Interviewer: Which surface of the target, an ArsR family transcriptional regulator, does this antibody Fv cover?

Designer: Mainly a charged helix near the N-terminus and the loop after it, plus part of a later helix. Structures and binding outcomes here are all computed, not measured.

Interviewer: The target is: MKLKGEEIDRKILEYLEKIPFSATTEMIAKAIGVAWYSAQMHLHKLEKEGKVKFFRIGRQNQWILAGRIKNEVAMLWGNFSKKSLQKH
The starting Fv is: VH: EVQLQQSGAELVKPGASVKLSCTASGFTFDIYSMHWVKQRPEQGLEWIGRILPQFNDVKYDPKFQGKATITADTSSNSAYLQLSSLTSEDTAVYYCSRNSNGVPLVYWGQGTLVTVSA VL: DIQMTQSPSSLSASLGGKVTITCKASQDIDDFLAWYQHKPGKGPRLLIHYTNRRVPGIPSRFSGSGSGRDYSFSISNLEPEDIATYYCLQYNDPDTFGGGTKLEIK

Predicted structure:
Amino acid sequence: MKLKGEEIDRKILEYLEKIPFSATTEMIAKAIGVAWYSAQMHLHKLEKEGKVKFFRIGRQNQWILAGRIKNEVAMLWGNFSKKSLQKH
Amino acid sequence: EVQLQQSGAELVKPGASVKLSCTASGFTFDIYSMHWVKQRPEQGLEWIGRILPQFNDVKYDPKFQGKATITADTSSNSAYLQLSSLTSEDTAVYYCSRNSNGVPLVYWGQGTLVTVSA
Amino acid sequence: DIQMTQSPSSLSASLGGKVTITCKASQDIDDFLAWYQHKPGKGPRLLIHYTNRRVPGIPSRFSGSGSGRDYSFSISNLEPEDIATYYCLQYNDPDTFGGGTKLEIK
């Protein structure tokens, strides 16, 4: 729904901004209090809008904010990738 | 390079209003939240609020409801802090700040001194 | 909103010594706790985020720990450059700073 849709988008982006690691769709859904499929739909919408990016570990998408400064991403990405590979 | 450039010092009278600006460069402005922080030597650091520019969504510390108004202009990559009904308690340095990669308030503007004097 | 109680408000310690500062939140903040150093004439400097993660370039003598509502920050092997006021920040939105701790080195 329109009212819940924008709120879900905002909550996703707020959560991704403050965590120092990538998050699975399940982690995001749990953190913002929505069903998994709702989080998934909104994440793909946000990805099409260029607001988030994903990469896959096994069968799960790992999500991060888009627009991060390249050198910041490179520095934190190493730790980020290790944690993601450890299923965090 | 991320840079946050704040407007210059203000000398204002009690009861007036002032609007401070913070212009961002070196990052995608509208994805990240922009924060304002008040600093007084005796009172320390106080978080005023933050805006999510793409949603025009603002949160304030309750102490600043009615005192502060935070806005943003994505076309100029600028955030603003307006302070109304100024009193001597509003004399402070005001900082804008931005998060990075899950790291809170890591980039800071240079601060803007507001002096409220009769 | 979330209140932060930071203790002590001031402390004095010897060079080479160790100090510990605590912050207690009024509710669980899910490890979203950071520590800042603030010196006169400069903007705040982030030292530690997410409870215990040092920002790159911050010496290992700075450390953080805690969970839930109870968080601690320590500086070991105190140096003259550590003279500053230290603040915790909870950032589980909306954000709240602690009251600060003035550190003097005698």

Numbering is sequential along each chain. Binder residues carry VH or VL, and the rest are the target's. Briefly: VH F55->N, VH V103->F and VL N92->Q, and binding?

Designer: Predicted to impair it greatly. VH F55 lies against E6, D9, R10 and L13, VL N92 hydrogen-bonds to K18, and VH V103 has no stable partner. The variant cannot be placed reliably, so the cause is unclear.

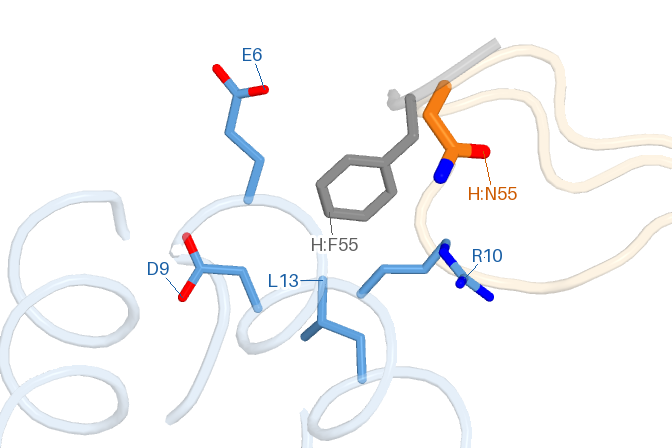
VH F55->N beside E6, D9, R10 and L13, with the old side chain gray, the new orange and the target blue. Only one of the repeated predictions is pictured each time, with dashes for its possible hydrogen bonds; the discussion ignores those that don't recur across predictions.

Interviewer: Does VH G26->S with VH Y32->G and VH N101->Y at least match the incumbent, our best design so far?

Designer: No, it is predicted to fall far short. Glycine removes the ring touching E17 and L65, and tyrosine displaces an amide hydrogen-bonded to R68 and E72's backbone. VH G26 only grazes I69. The new arrangement is uncertain.

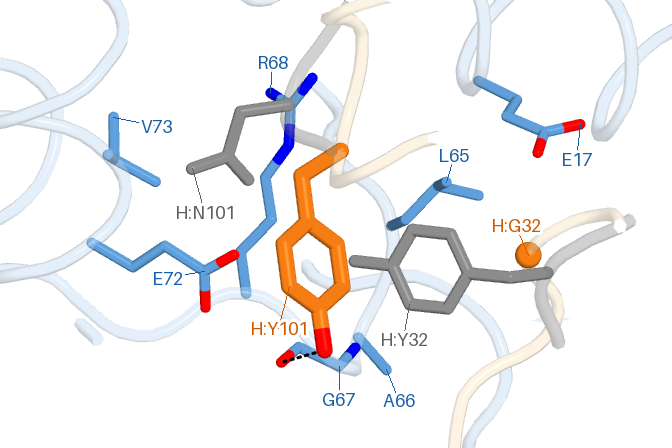
VH N101->Y and VH Y32->G near E17, L65, R68 and E72.

Interviewer: Weaker or stronger with VH L52->M and VL N92->Y?

Designer: Stronger, by prediction, so both carry forward. Flexible methionine keeps leucine's contacts with R10 and E14 and also reaches L13. The tyrosine hydrogen-bonds to K18 through its backbone. VH K59 gains a salt bridge to E14, while acidic VH D57 and VL D93 no longer crowd that glutamate, which may help.

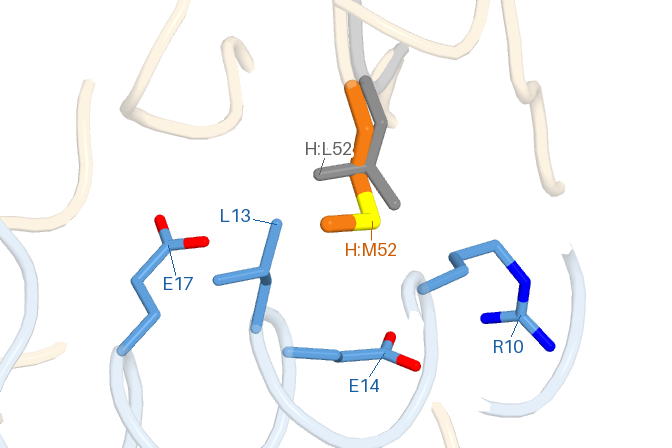
VH L52->M among R10, L13, E14 and E17.

Interviewer: How do VH Y32->R and VH G102->D change affinity?

Designer: They are expected to lower it sharply, leaving no dependable pose. The ring against E17 and L65 goes, and the glycine, backbone-bonded to E17, gains a side chain where room may be scarce.

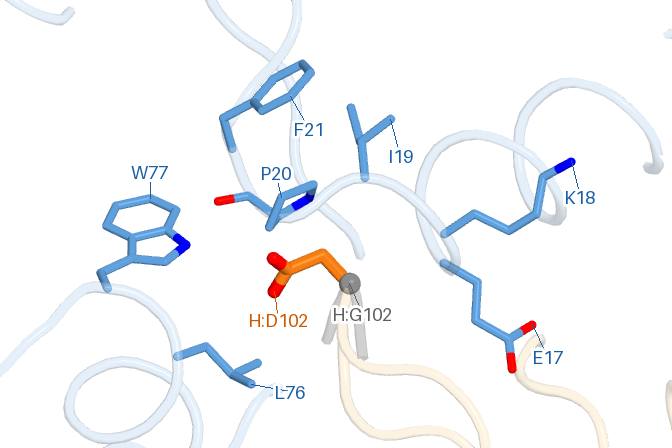
VH G102->D, overlaid on the earlier pose, near E17, K18, I19 and P20.

Interviewer: Do VH F55->L, VH G102->E and VL Y50->H compromise binding?

Designer: Yes, severely, in the prediction. The glycine beside E17 again becomes acidic, VH F55 loses its ring, and a smaller, more polar ring replaces the tyrosine covering P20 and F21. Without a trustworthy structure, I cannot apportion blame.

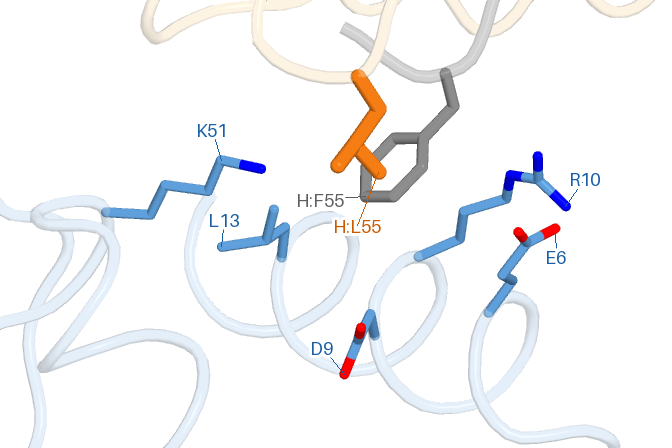
VH F55->L beside E6, D9, R10 and L13.

Interviewer: Briefly: VH I31->Y, VL R53->Y and VL Y92->D?

Designer: Predicted binding is badly impaired. The original residues touch L65, P20 and K18, respectively. The variant finds no convincing fit, so contacts don't explain the loss.

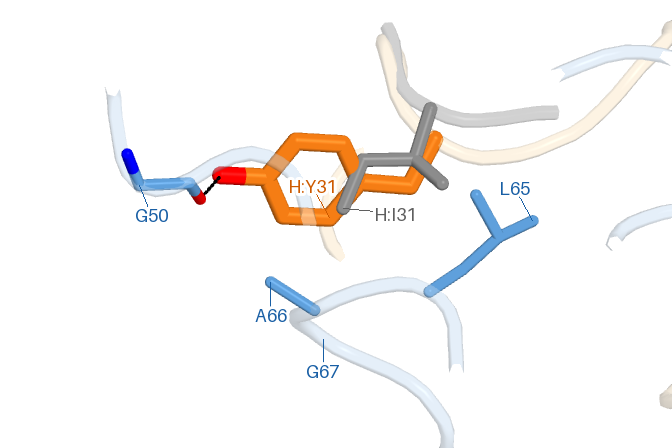
VH I31->Y near G50, L65, A66 and G67.

Interviewer: Does VH F55->W with VH V103->Q clear the incumbent's bar?

Designer: Yes, it is predicted to roughly match, though the incumbent stays. Tryptophan keeps D9, R10 and L13 but drops E6, and glutamine gives up valine's contact with L76. The pose shifts, and VH R98 and VH S100 release E72, suggesting those bonds are dispensable.

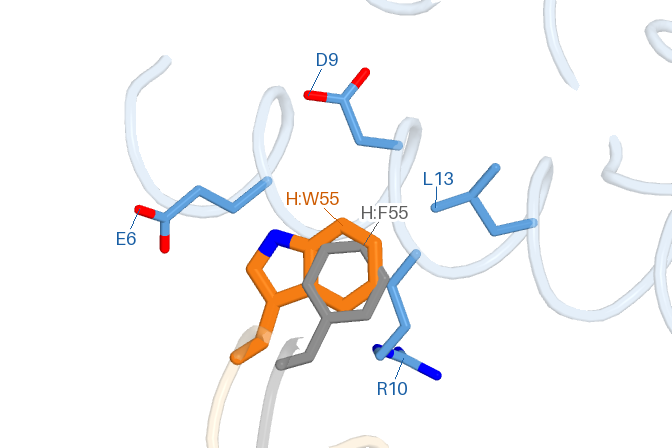
VH F55->W beside E6, D9, R10 and L13.

Interviewer: Weaker or stronger with VH S33->Q and VH G102->R?

Designer: Much weaker, as modelled, with no credible placement. The serine hydrogen-bonds to E17 through both side chain and backbone, and the glycine through its backbone. Longer side chains may crowd that site.

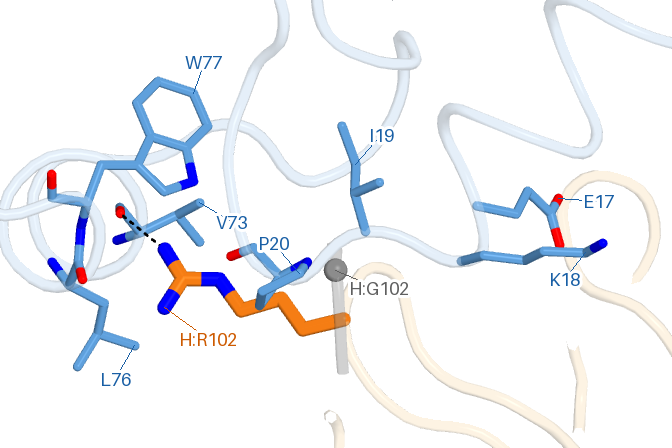
VH G102->R near E17, K18, P20 and L76.

Interviewer: How do VH N99->F, VH V103->K and VL R54->L change affinity?

Designer: They are predicted to raise it, and all join the incumbent. Phenylalanine trades asparagine's hydrogen bond to E17 for contact with both E17 and K18, plausibly along their carbon stretches. The lysine loses valine's hold on L76, and VL position 54 has no lasting contact either way. The bonds from VH R98 and VH S100 to E72 disappear, as does VH G102's to E17. The ring is the likeliest contributor, but it isn't tested alone.

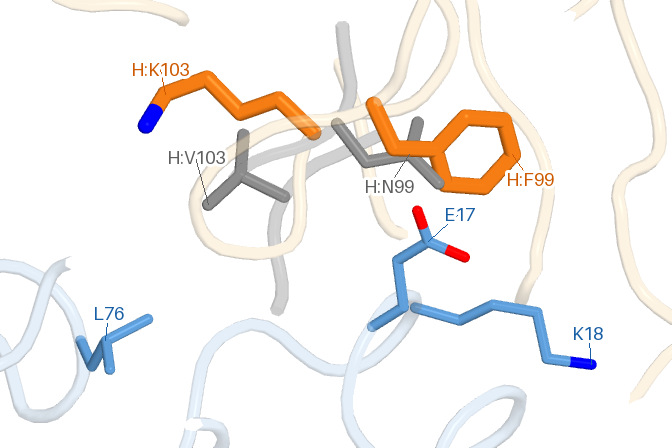
VH N99->F and VH V103->K with E17, K18 and L76.

Interviewer: Do VH G102->R and VL R53->F compromise binding in the next trial?

Designer: Yes, the prediction is weaker. Where glycine skims E17 through P20, arginine reaches P20 and L76 and pairs with E72. Phenylalanine keeps P20 and adds N79. But the pose shifts, separating VH M52 from L13 and VH K59 from E14, which may outweigh the gains.

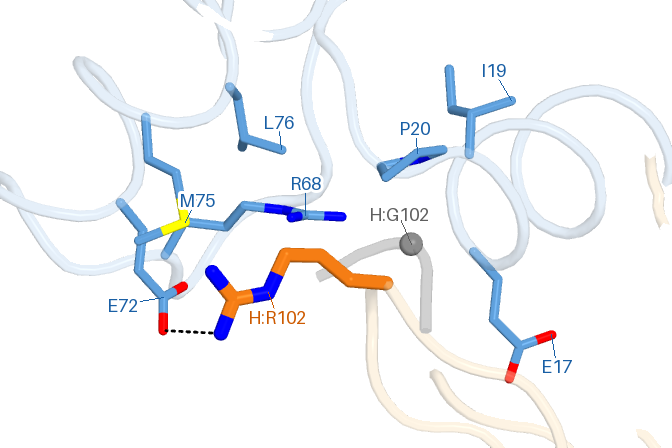
VH G102->R among E17, P20, E72 and L76.

Interviewer: Briefly: VH I31->T, VL F32->I and VL Y50->A?

Designer: A large predicted loss. Threonine only brushes K51 and L65, isoleucine abandons Y15, K18 and I19, and alanine loses F21 and scarcely reaches P20. Each smaller side chain gives up packing, which probably adds up.

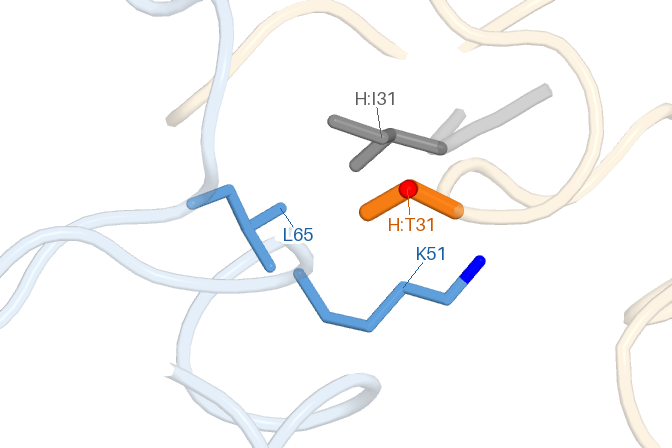
VH I31->T beside K51 and L65.

Interviewer: Is VH Q54->R with VL R53->Y at least as good as the incumbent?

Designer: Yes, about equal by prediction, so it isn't adopted. Arginine swaps glutamine's hydrogen bond to K51 for a salt bridge to E49, and tyrosine keeps P20 while adding N79. VH K59 loses E14, so gains and losses may cancel.

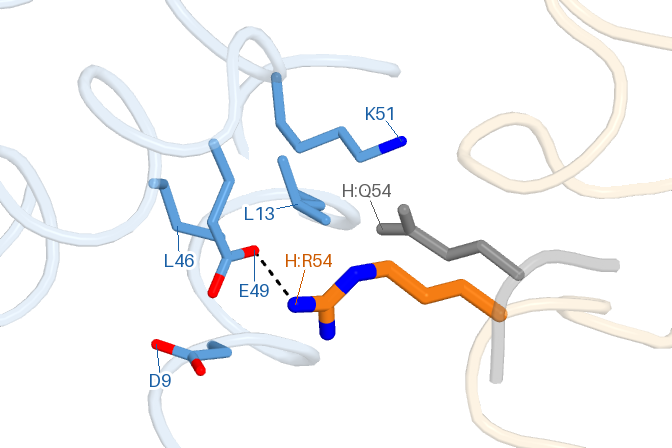
VH Q54->R near L13, E49 and K51.

Interviewer: Weaker or stronger with VH F55->W and VL Y50->T?

Designer: Predicted weaker. Tryptophan retains phenylalanine's contacts, while threonine loses F21 and hardly meets P20. Since tryptophan appears tolerated in an earlier trial, I suspect the missing tyrosine.

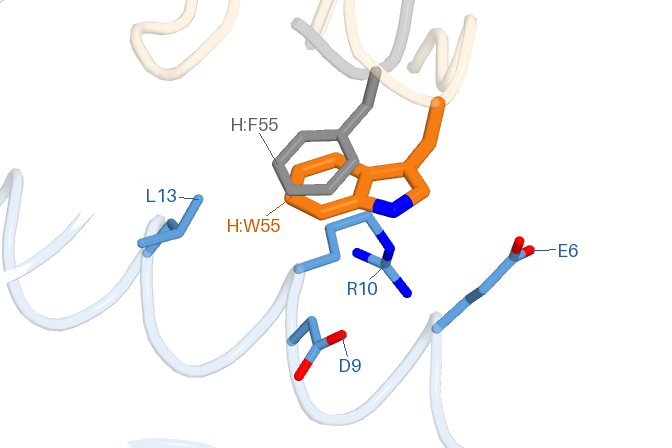
VH F55->W against E6, D9, R10 and L13.

Interviewer: How do VH F55->V and VH N101->H change affinity?

Designer: They probably leave it about unchanged in the model, and the incumbent stands. Valine keeps only R10, histidine touches R68 instead of E72, and VH G102 regains its backbone bond to E17. The ring at VH position 55 seems less essential than its contacts suggest.

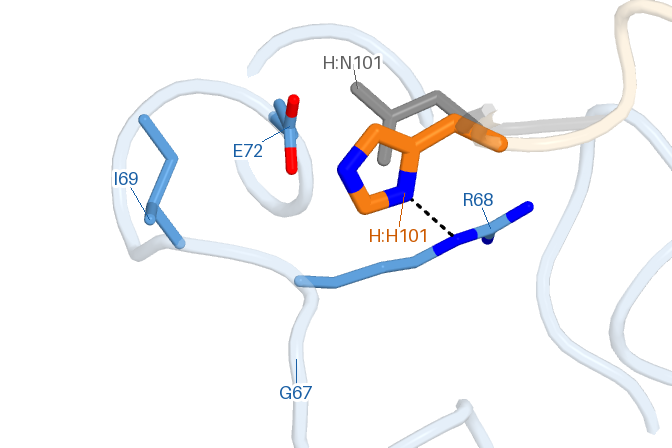
VH N101->H near G67, R68, I69 and E72.

Interviewer: Do VH F55->K, VL F32->Y and VL Y91->N compromise binding?

Designer: Yes, heavily, by prediction. Lysine could repel R10, and both VL replacements alter rings resting against K18. The pose is too uncertain to confirm either explanation.

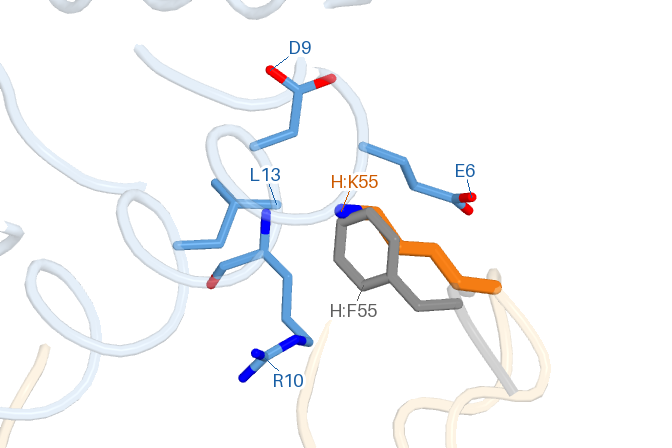
VH F55->K, overlaid on the earlier pose, beside E6, D9, R10 and L13.

Interviewer: Briefly: VH D57->W and VL Y50->I?

Designer: Predicted to impair binding. Tryptophan sacrifices aspartate's salt bridge to R10. It hydrogen-bonds to E6 and touches D9 and R10, but VH F55 loses E6 and D9. Isoleucine holds P20 without F21. Either replacement could be responsible.

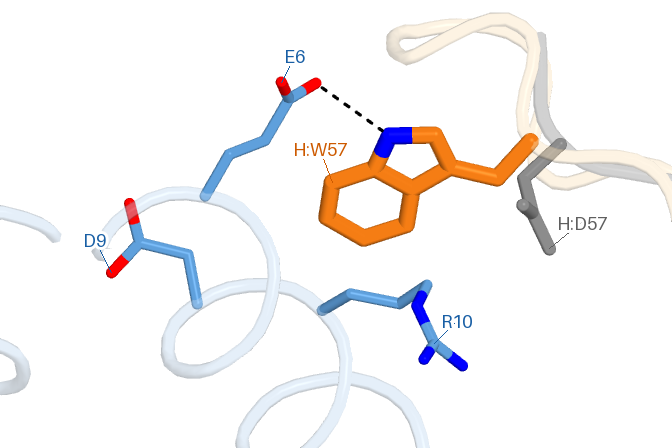
VH D57->W beside E6, D9 and R10.

Interviewer: Does VH G102->T with VL F32->Y and VL Y50->D clear the bar?

Designer: No, it is predicted to miss widely, with no reliable structure. Threonine adds bulk beside E17 through P20, tyrosine adds a hydroxyl to the ring against Y15, K18 and I19, and aspartate brings charge to nonpolar P20 and F21. Any might disturb the fit.

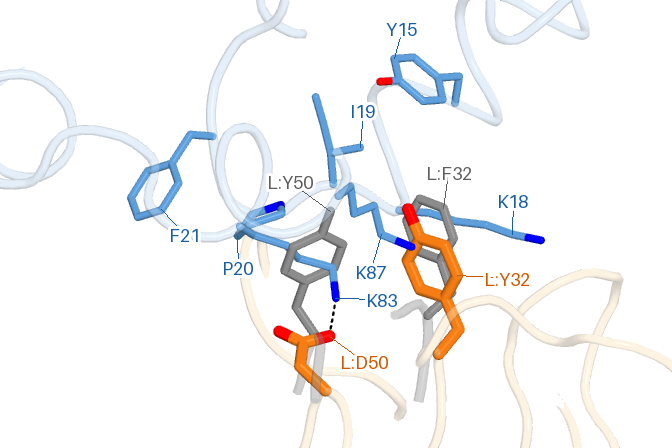
VL F32->Y and VL Y50->D near Y15, K18, I19, P20 and F21.

Interviewer: Which design is best overall?

Designer: The one combining VH L52->M, VH N99->F, VH V103->K, VL R54->L and VL N92->Y. It is predicted to bind far better than the start, with a confidently modelled interface: VH: EVQLQQSGAELVKPGASVKLSCTASGFTFDIYSMHWVKQRPEQGLEWIGRIMPQFNDVKYDPKFQGKATITADTSSNSAYLQLSSLTSEDTAVYYCSRFSNGKPLVYWGQGTLVTVSA VL: DIQMTQSPSSLSASLGGKVTITCKASQDIDDFLAWYQHKPGKGPRLLIHYTNRLVPGIPSRFSGSGSGRDYSFSISNLEPEDIATYYCLQYYDPDTFGGGTKLEIK

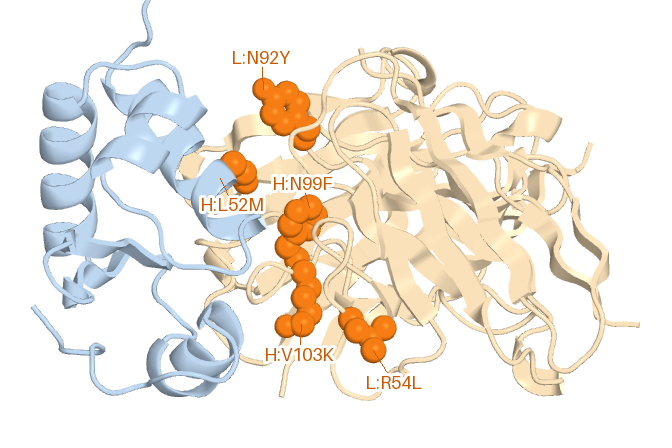
The whole final complex, with the target pale blue, the binder pale orange and changed side chains as orange spheres.

Interviewer: What does this target want from a binder?

Designer: The predictions favor hydrophobic cover along the charged helix, with VH M52 over R10, L13 and E14, and VH F99 over E17 and K18. Polar partners complete it: VH S33 for E17, acidic VH D57 for R10, and basic VH R50 and VH K59 for E14. They also favor aromatic rings at VH Y32, beside E17 and L65, and at VL F32, VL Y50 and VL Y91, spanning K18 through F21.

VH positions 54, 55, 101 and 103 and VL position 53 accept some variation, and the polar bonds to E72 look optional. Avoid enlarging VH G102, shrinking VL Y50 or chasing new contacts at the expense of established ones. Since replacements always come in groups, these preferences remain inferences.